The target is a single-stranded DNA-binding protein from Chloroflexota, or possibly one domain of it. The site is a stretch of beta sheet with its exposed edge and the adjoining helices and loops.

Target sequence: MSWNNDCRFIGNITHPPHFQRVGESRLPFLRLYLAVDDGREHTAYVRVVAYGDVALLTYPYLQAGSKIMVQARYRQRRRHDRNEKVHEFVADHIVFIDKIDWERGDAARARLQAAQEVSLAGGL

Starting 64-residue minibinder: MSVEELIRILENLPAKEIIRVLKEVERAEASGDSDISFSELLEHLSPSIIEKARREGYGIVTKR

Modelled complex:
């Protein structure tokens, strides 16, 4: 018996992924859009977010058109400055279907981590 | 077949086949042809499987 909050998507990213660090903790945040085939005639575009290590270990390895499998949970959160609910698919697991360029991705990840170290030192 | 038994099988497969099996588990669960939960399988992937995938050029990212 599975939980009723378990969403699965397979598709290609369609836009440059967005990465930032959010809040006082500088939590890694990733937002991406997937083109998901719904079968014969339609493509759905799904907005997926990730936090923390999932975001940090995914973002540097994405390239244009990367095909991924996503296991996510649906959640609602309230936008603090607009008093409106936002609906999110929060990824817990991401599988890259095709081979990735580890050398390029590792370099990109190192740059992201170096930027955080500078920011934390400057913000103390 | 249990998730534990499938994990032992995956530990002996090349990464490309691991990815293929993950896709097949998702399809079988979605169509009602399998008792194995895709999400449960992903949650139980061992570090050795994830490291094998990396060595062979594939990325598997899990929440920890």
């Amino acid at each position: 018996m599975s939980w009723n909050n378990d969403c699965r998507f397979i598709g290609n990213i369609t836009h440059p992924p967005h990465f930032q660090r959010v809040g006082e903790s500088r939590l890694p945040f990733l937002r991406l859009y997937l083109a998901v085939d719904d079968g014969r005639e339609h493509t759905a575009y799904v907005r997926v977010v990730a936090y923390g290590d999932v975001a940090l270990l995914t973002y540097p390895y994405l390239q244009a058109g990367s095909k991924i499998m996503v296991q996510a949970r649906y959640r609602q959160r309230r936008r603090h400055d607009r008093n409106e609910k936002v609906h999110e698919f929060v990824a817990d697991h991401i599988v890259f279907i095709d081979k990735i360029d580890w050398e390029r991705g590792d370099a990109a990840r190192a740059r992201l981590q170096a930027a955080q170290e500078v920011s934390l030192a400057g913000g103390l | 077949m249990s998730v534990e038994e499938l994990i032992r099988i995956l530990e002996n497969l090349p990464a490309k086949e691991i990815i293929r099996v993950l896709k097949e588990v998702e399809r079988a669960e979605a169509s009602g042809d399998s008792d194995i939960s895709f999400s449960e399988l992903l949650e139980h992937l061992s570090p050795s499987i994830i490291e094998k995938a990396r060595r062979e050029g594939y990325g598997i990212v899990t929440k920890r």

The binder lays helices 2 and 3 across the sheet, while its own strand pairs with the edge through backbone hydrogen bonds to target residues D92, I94 and F96. All structures and binding effects here are a model's predictions, presumably reasonable but never measured. Each variant is made from the best design so far and compared with it.

What does E56D, in the binder's helix 4, do?

Result: The modelled interaction gets weaker, and the starting design stays. Aspartate keeps the negative charge on a shorter side chain. Both residues only graze target K99, so the contacts do not explain the loss.

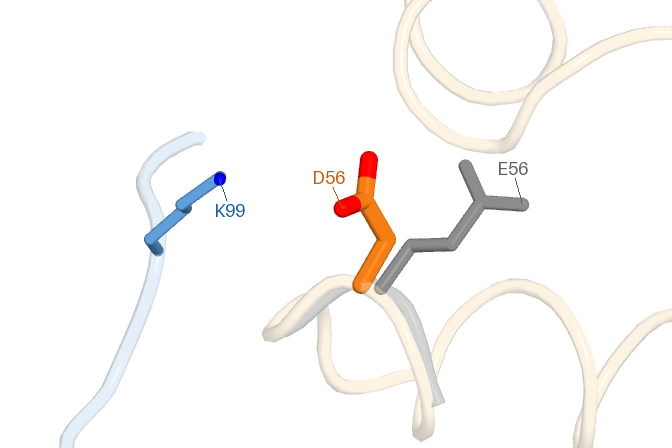
E56D beside target K99, with the old side chain gray, the new one orange and target residues blue. These views use one predicted model apiece and draw its polar contacts as dashes; some don't hold up in repeat predictions, and the text doesn't count them.

How does G59W, in the binder's strand, fare?

Result: It underperforms in silico and is dropped. Tryptophan keeps glycine's backbone hydrogen bond to target F96 and adds contacts with target L57, Y61, F96, I100 and W102. However, binder R54 loses its backbone hydrogen bond to target W102 and its salt bridge to target D106, and binder L22 leaves target V95. The large ring probably fits only by displacing its neighbors.

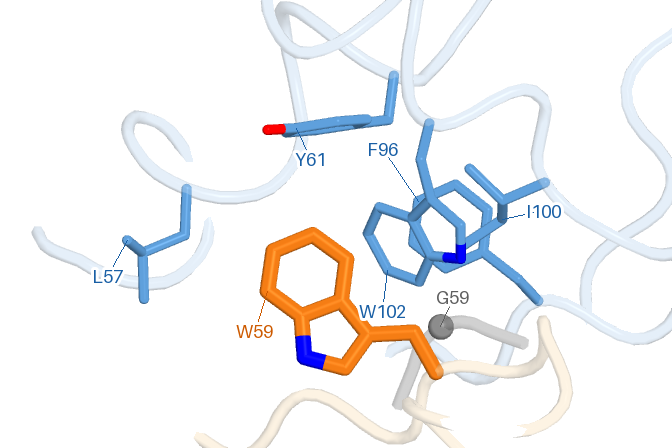
G59W among target L57, Y61, F96, I100 and W102.

What happens with E26P in helix 2, E43Q in helix 3 and G57F in the loop before the strand?

Result: The predicted effect is strongly negative, and none is kept. Previously, binder E26 formed a salt bridge with target R8, binder E43 brushed target H93, and binder G57 made a backbone hydrogen bond with target I100. The variant cannot be placed reliably, so its contacts are unknown. Proline may disrupt the helix, and phenylalanine may strain a turn suited to glycine, but neither is tested alone.

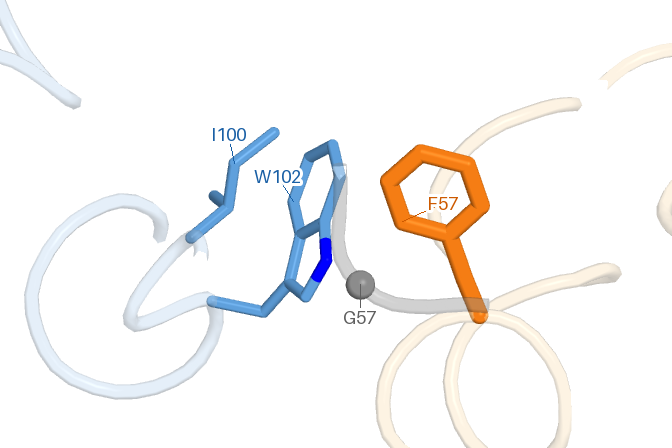
G57F with target I100 and W102.

What about E26F, in helix 2?

Result: This mutation is predicted to boost binding, and the variant becomes the best design so far. Phenylalanine gives up the salt bridge to target R8 but still lies against that residue and also reaches target F9, I10 and M69. Binder E29 keeps its own salt bridge to R8 and now nestles against it, while binder Y58 loses target I97. Covering this largely nonpolar patch seems worth more than a second charge pair.

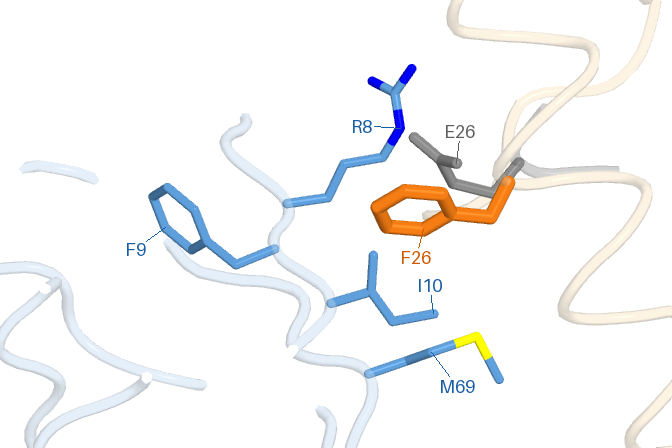
E26F against target R8, F9, I10 and M69.

How do F38W in helix 3, E56D, and T62V in the strand fare together?

Result: The variant is inferior by the score and is set aside. Tryptophan retains phenylalanine's contacts with target R8 and M69 and adds target V70, Q71 and V95. Valine rests on target H93 as threonine did, and binder D56 still skims target K99. The broader contact does not account for the decline, though E56D, already unfavorable alone, may contribute.

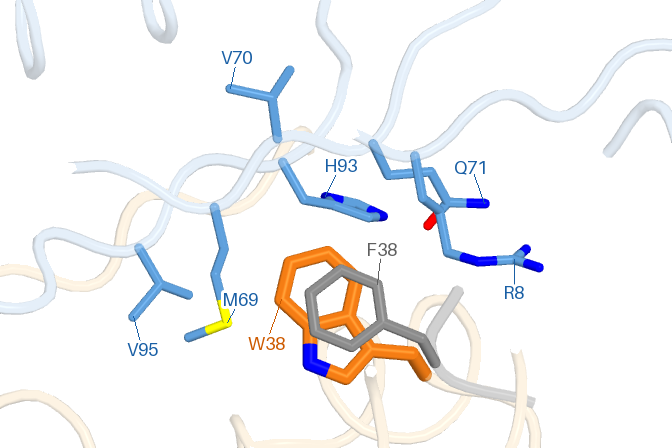
F38W with target R8, M69, V70, Q71, H93 and V95.

What follows from D33S in a loop, with E51D and E56D in helix 4?

Result: Predicted binding diminishes, so all three are discarded. Binder positions 33 and 51 have no lasting contact with the target before or after, and position 56 stays at the fringe of target K99. The contacts offer no explanation. One possibility is that aspartate, a poorer helix former than glutamate, unsettles helix 4.

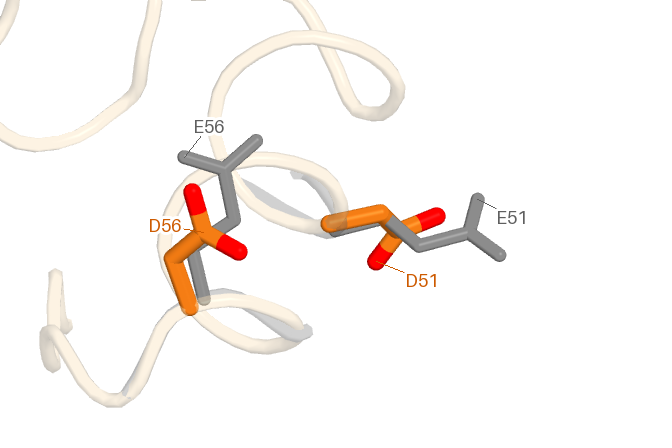
E56D and E51D, with no target residue close enough to be drawn.

What is the effect of E43M, in helix 3?

Result: The modelled interaction is essentially unchanged, and E43 stays. Glutamate lightly brushes target M1 and H93, whereas methionine settles against M1. That residue is the target's N-terminus and may be too mobile to reward a closer fit.

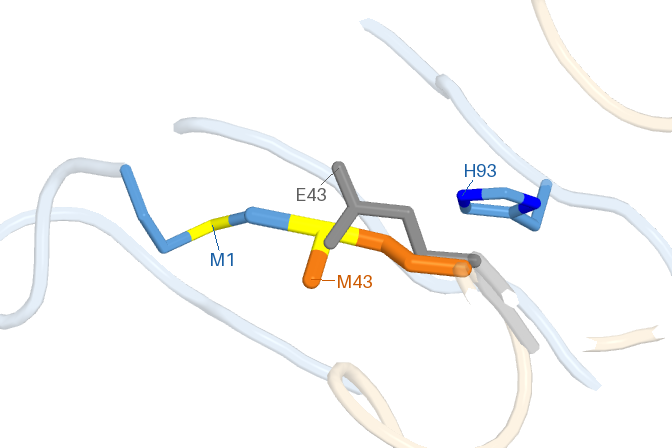
E43M near target M1 and H93.

What does F38W do by itself?

Result: It underperforms in silico, so F38 remains. The larger ring adds target V70 and Q71 to the existing contacts with target R8 and M69, and binder L42 gains target V95. No lost contact explains the outcome. Phenylalanine may simply fit the space between helix and sheet better, since touching more residues need not mean fitting well.

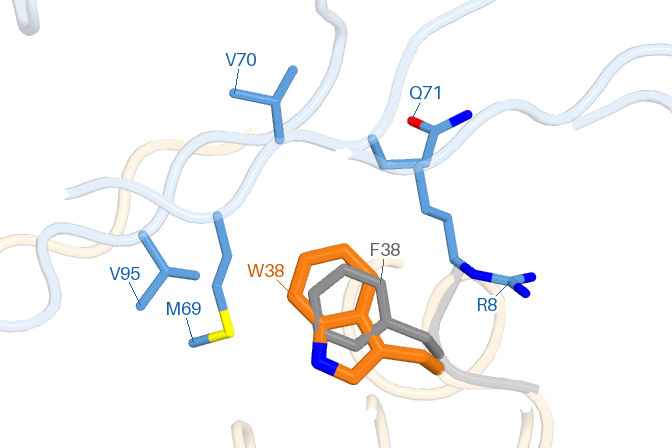
F38W beside target R8, M69, V70, Q71 and V95.

How do E40D and E43W in helix 3 combine with I60L in the strand?

Result: The variant is about level by the score and is not adopted. Binder position 40 goes from no regular contact to grazing target M1, tryptophan lies against target D92 and H93, and leucine covers target V95 as isoleucine did. Binder L42 gains a backbone hydrogen bond to H93, while binder S39 loses target Q71. The changes may be minor or may cancel.

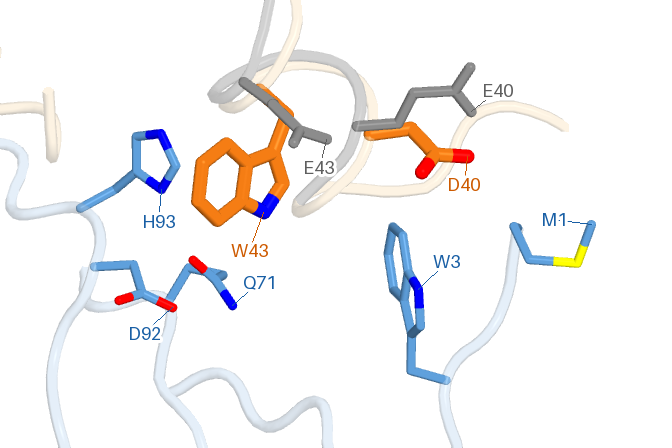
E43W and E40D with target M1, W3, Q71, D92 and H93.

What comes of E29I, in helix 2?

Result: The predicted effect is negative, and E29 is retained. Isoleucine still touches target R8 but cannot form glutamate's salt bridge, and binder F38 loses target M69. With phenylalanine at binder position 26, E29 supplies the remaining salt bridge to that arginine, which probably makes its charge valuable.

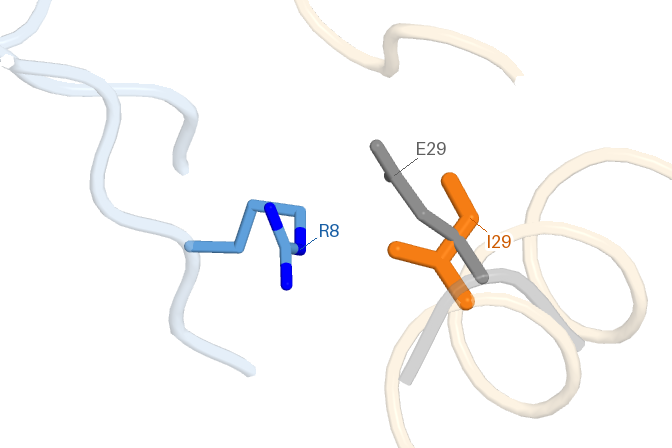
E29I next to target R8.

What happens when K23M and F26T in helix 2 accompany F38E in helix 3?

Result: The modelled interaction gets much weaker, and the variant is rejected. Binder position 23 shifts from target M69 to target I10 and I97. Threonine only skims target R8 and M69, giving up the ring's hold on target F9 and I10. Glutamate at binder position 38 still meets R8 and M69, but places a charge against the methionine. Removing both aromatic rings from this patch is a plausible cause, although the mutations cannot be separated.

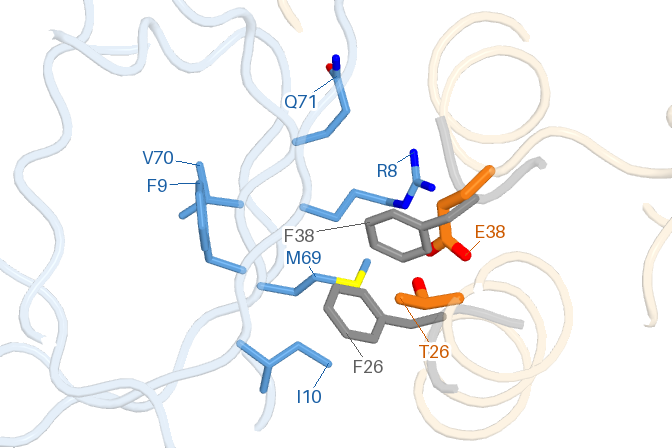
F26T and F38E with target R8, F9, I10, M69, V70 and Q71.

How does K23E in helix 2 fare with G59A and T62I in the strand?

Result: This variant outperforms in silico and becomes the best design so far, carrying all three mutations forward. Glutamate keeps lysine's contact with target M69 and adds target I10. Alanine preserves the backbone hydrogen bond to target F96 and tucks its methyl against target F96 and W102, without the losses at binder R54 seen with tryptophan. Isoleucine replaces threonine against target H93.

Elsewhere, binder L42 gains target V95 and binder Y58 regains target I97, though binder R27 now sits near the similarly positive target K67. Filling a small hollow and adding a good strand former could both help, but no single mutation can be credited.

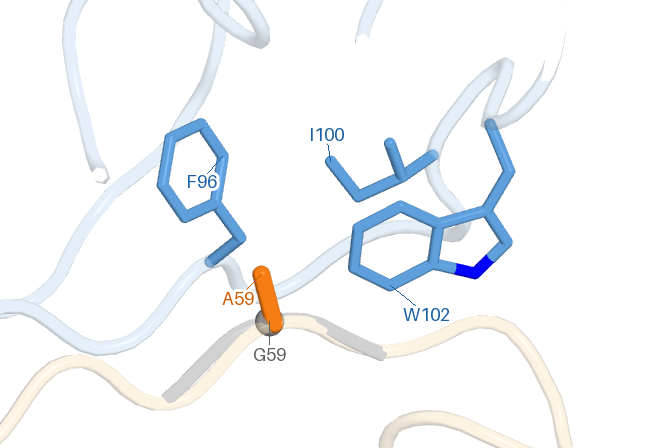
G59A with target F96, I100 and W102.

What does Y58R, in the strand, do?

Result: It is predicted to diminish binding, so Y58 stays. Tyrosine lies along target I97, D98 and K99. Arginine keeps the latter two and trades the nonpolar contact with I97 for a hydrogen bond to its backbone. Binder A59 shifts from target W102 to target I100, and binder R54 loses its backbone hydrogen bond to W102. The flat ring may seat this end of the strand better than a flexible, charged chain.

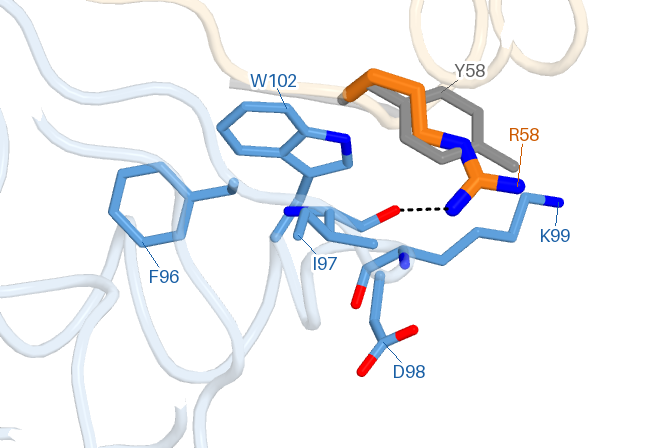
Y58R beside target F96, I97, D98, K99 and W102.

What is the effect of K16D, in helix 2?

Result: Predicted binding hardly changes, and K16 is kept. Neither side chain maintains contact with the target, which is probably why even a charge reversal is tolerated.

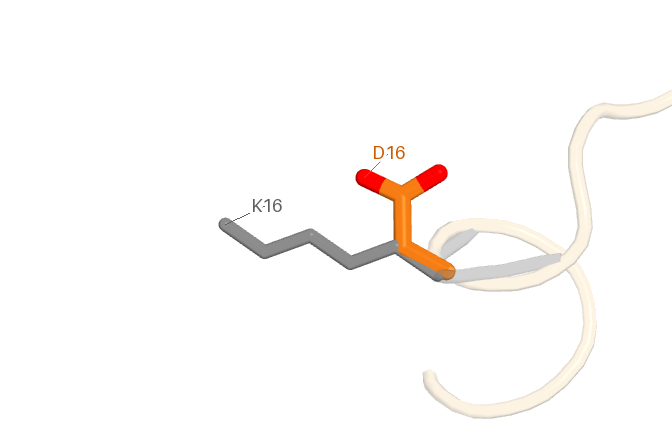
K16D, with no target residue near enough to be drawn.

How do E29I, F38W and E56D behave together?

Result: The variant is far inferior by the score and is dropped. Isoleucine loses the salt bridge and now only brushes target R8, tryptophan adds target Q71, and aspartate remains marginal to target K99. Binder S39 loses its hydrogen bond to target D6, binder L22 leaves target V95, and binder E43 leaves target M1. Each mutation was unfavorable alone in an earlier design, and their costs appear to accumulate.

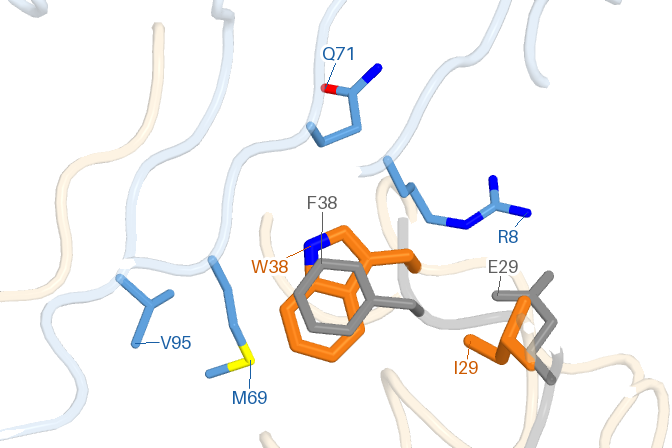
F38W and E29I with target R8, M69, Q71 and V95.

What about A30N, in helix 2, with F38W and E56D?

Result: The modelled interaction gets weaker, and none is adopted. Asparagine hydrogen-bonds to target R8, which alanine only grazed. Tryptophan leaves R8, keeps target M69 and adds target Q71 and V95, while aspartate still skims target K99. Binder L22, S39 and E43 suffer the same losses as in the previous variant. The two accompanying mutations obscure any merit A30N has on its own.

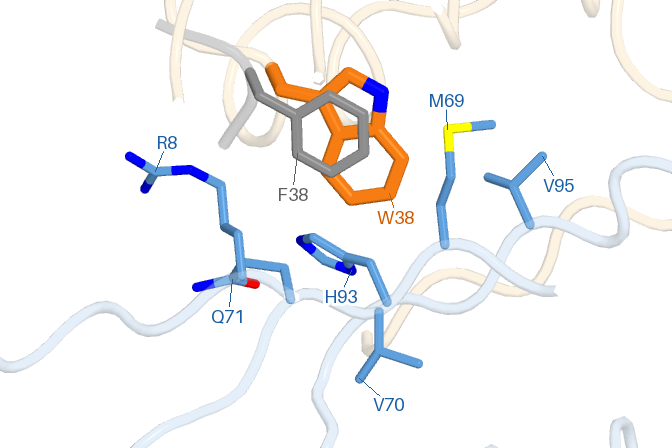
F38W among target R8, M69, V70, Q71, H93 and V95.

The best design overall carries K23E, E26F, G59A and T62I. It far outperforms the starting design in silico, and its interface is predicted with confidence.

Final sequence: MSVEELIRILENLPAKEIIRVLEEVFRAEASGDSDISFSELLEHLSPSIIEKARREGYAIVIKR

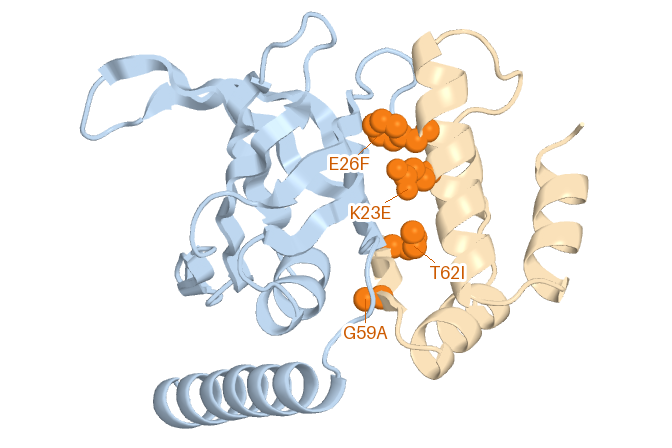
The whole final complex, with the target pale blue, the binder pale orange and side chains that differ from the start as orange spheres.

Against this target, the predictions favor a binder strand whose positions 59, 61 and 63 pair through the backbone with target F96, I94 and D92. Along it they favor tyrosine at binder position 58, a small side chain at 59, and nonpolar residues at 60 to 62. Alanine at 59, isoleucine at 62 and glutamate at 23 are supported only as a group. Binder R54 also holds target W102 and D106 in the final model, though it was never varied.

On the sheet's face, the predictions favor phenylalanines at binder positions 26 and 38 over the patch around target R8, I10 and M69, with glutamate at 29 to balance the arginine. Binder positions 16 and 43 appear tolerant. The changes to avoid, by these predictions, are tryptophan at binder position 38 or 59, arginine at 58, aspartate at 56, and losing the charge at 29.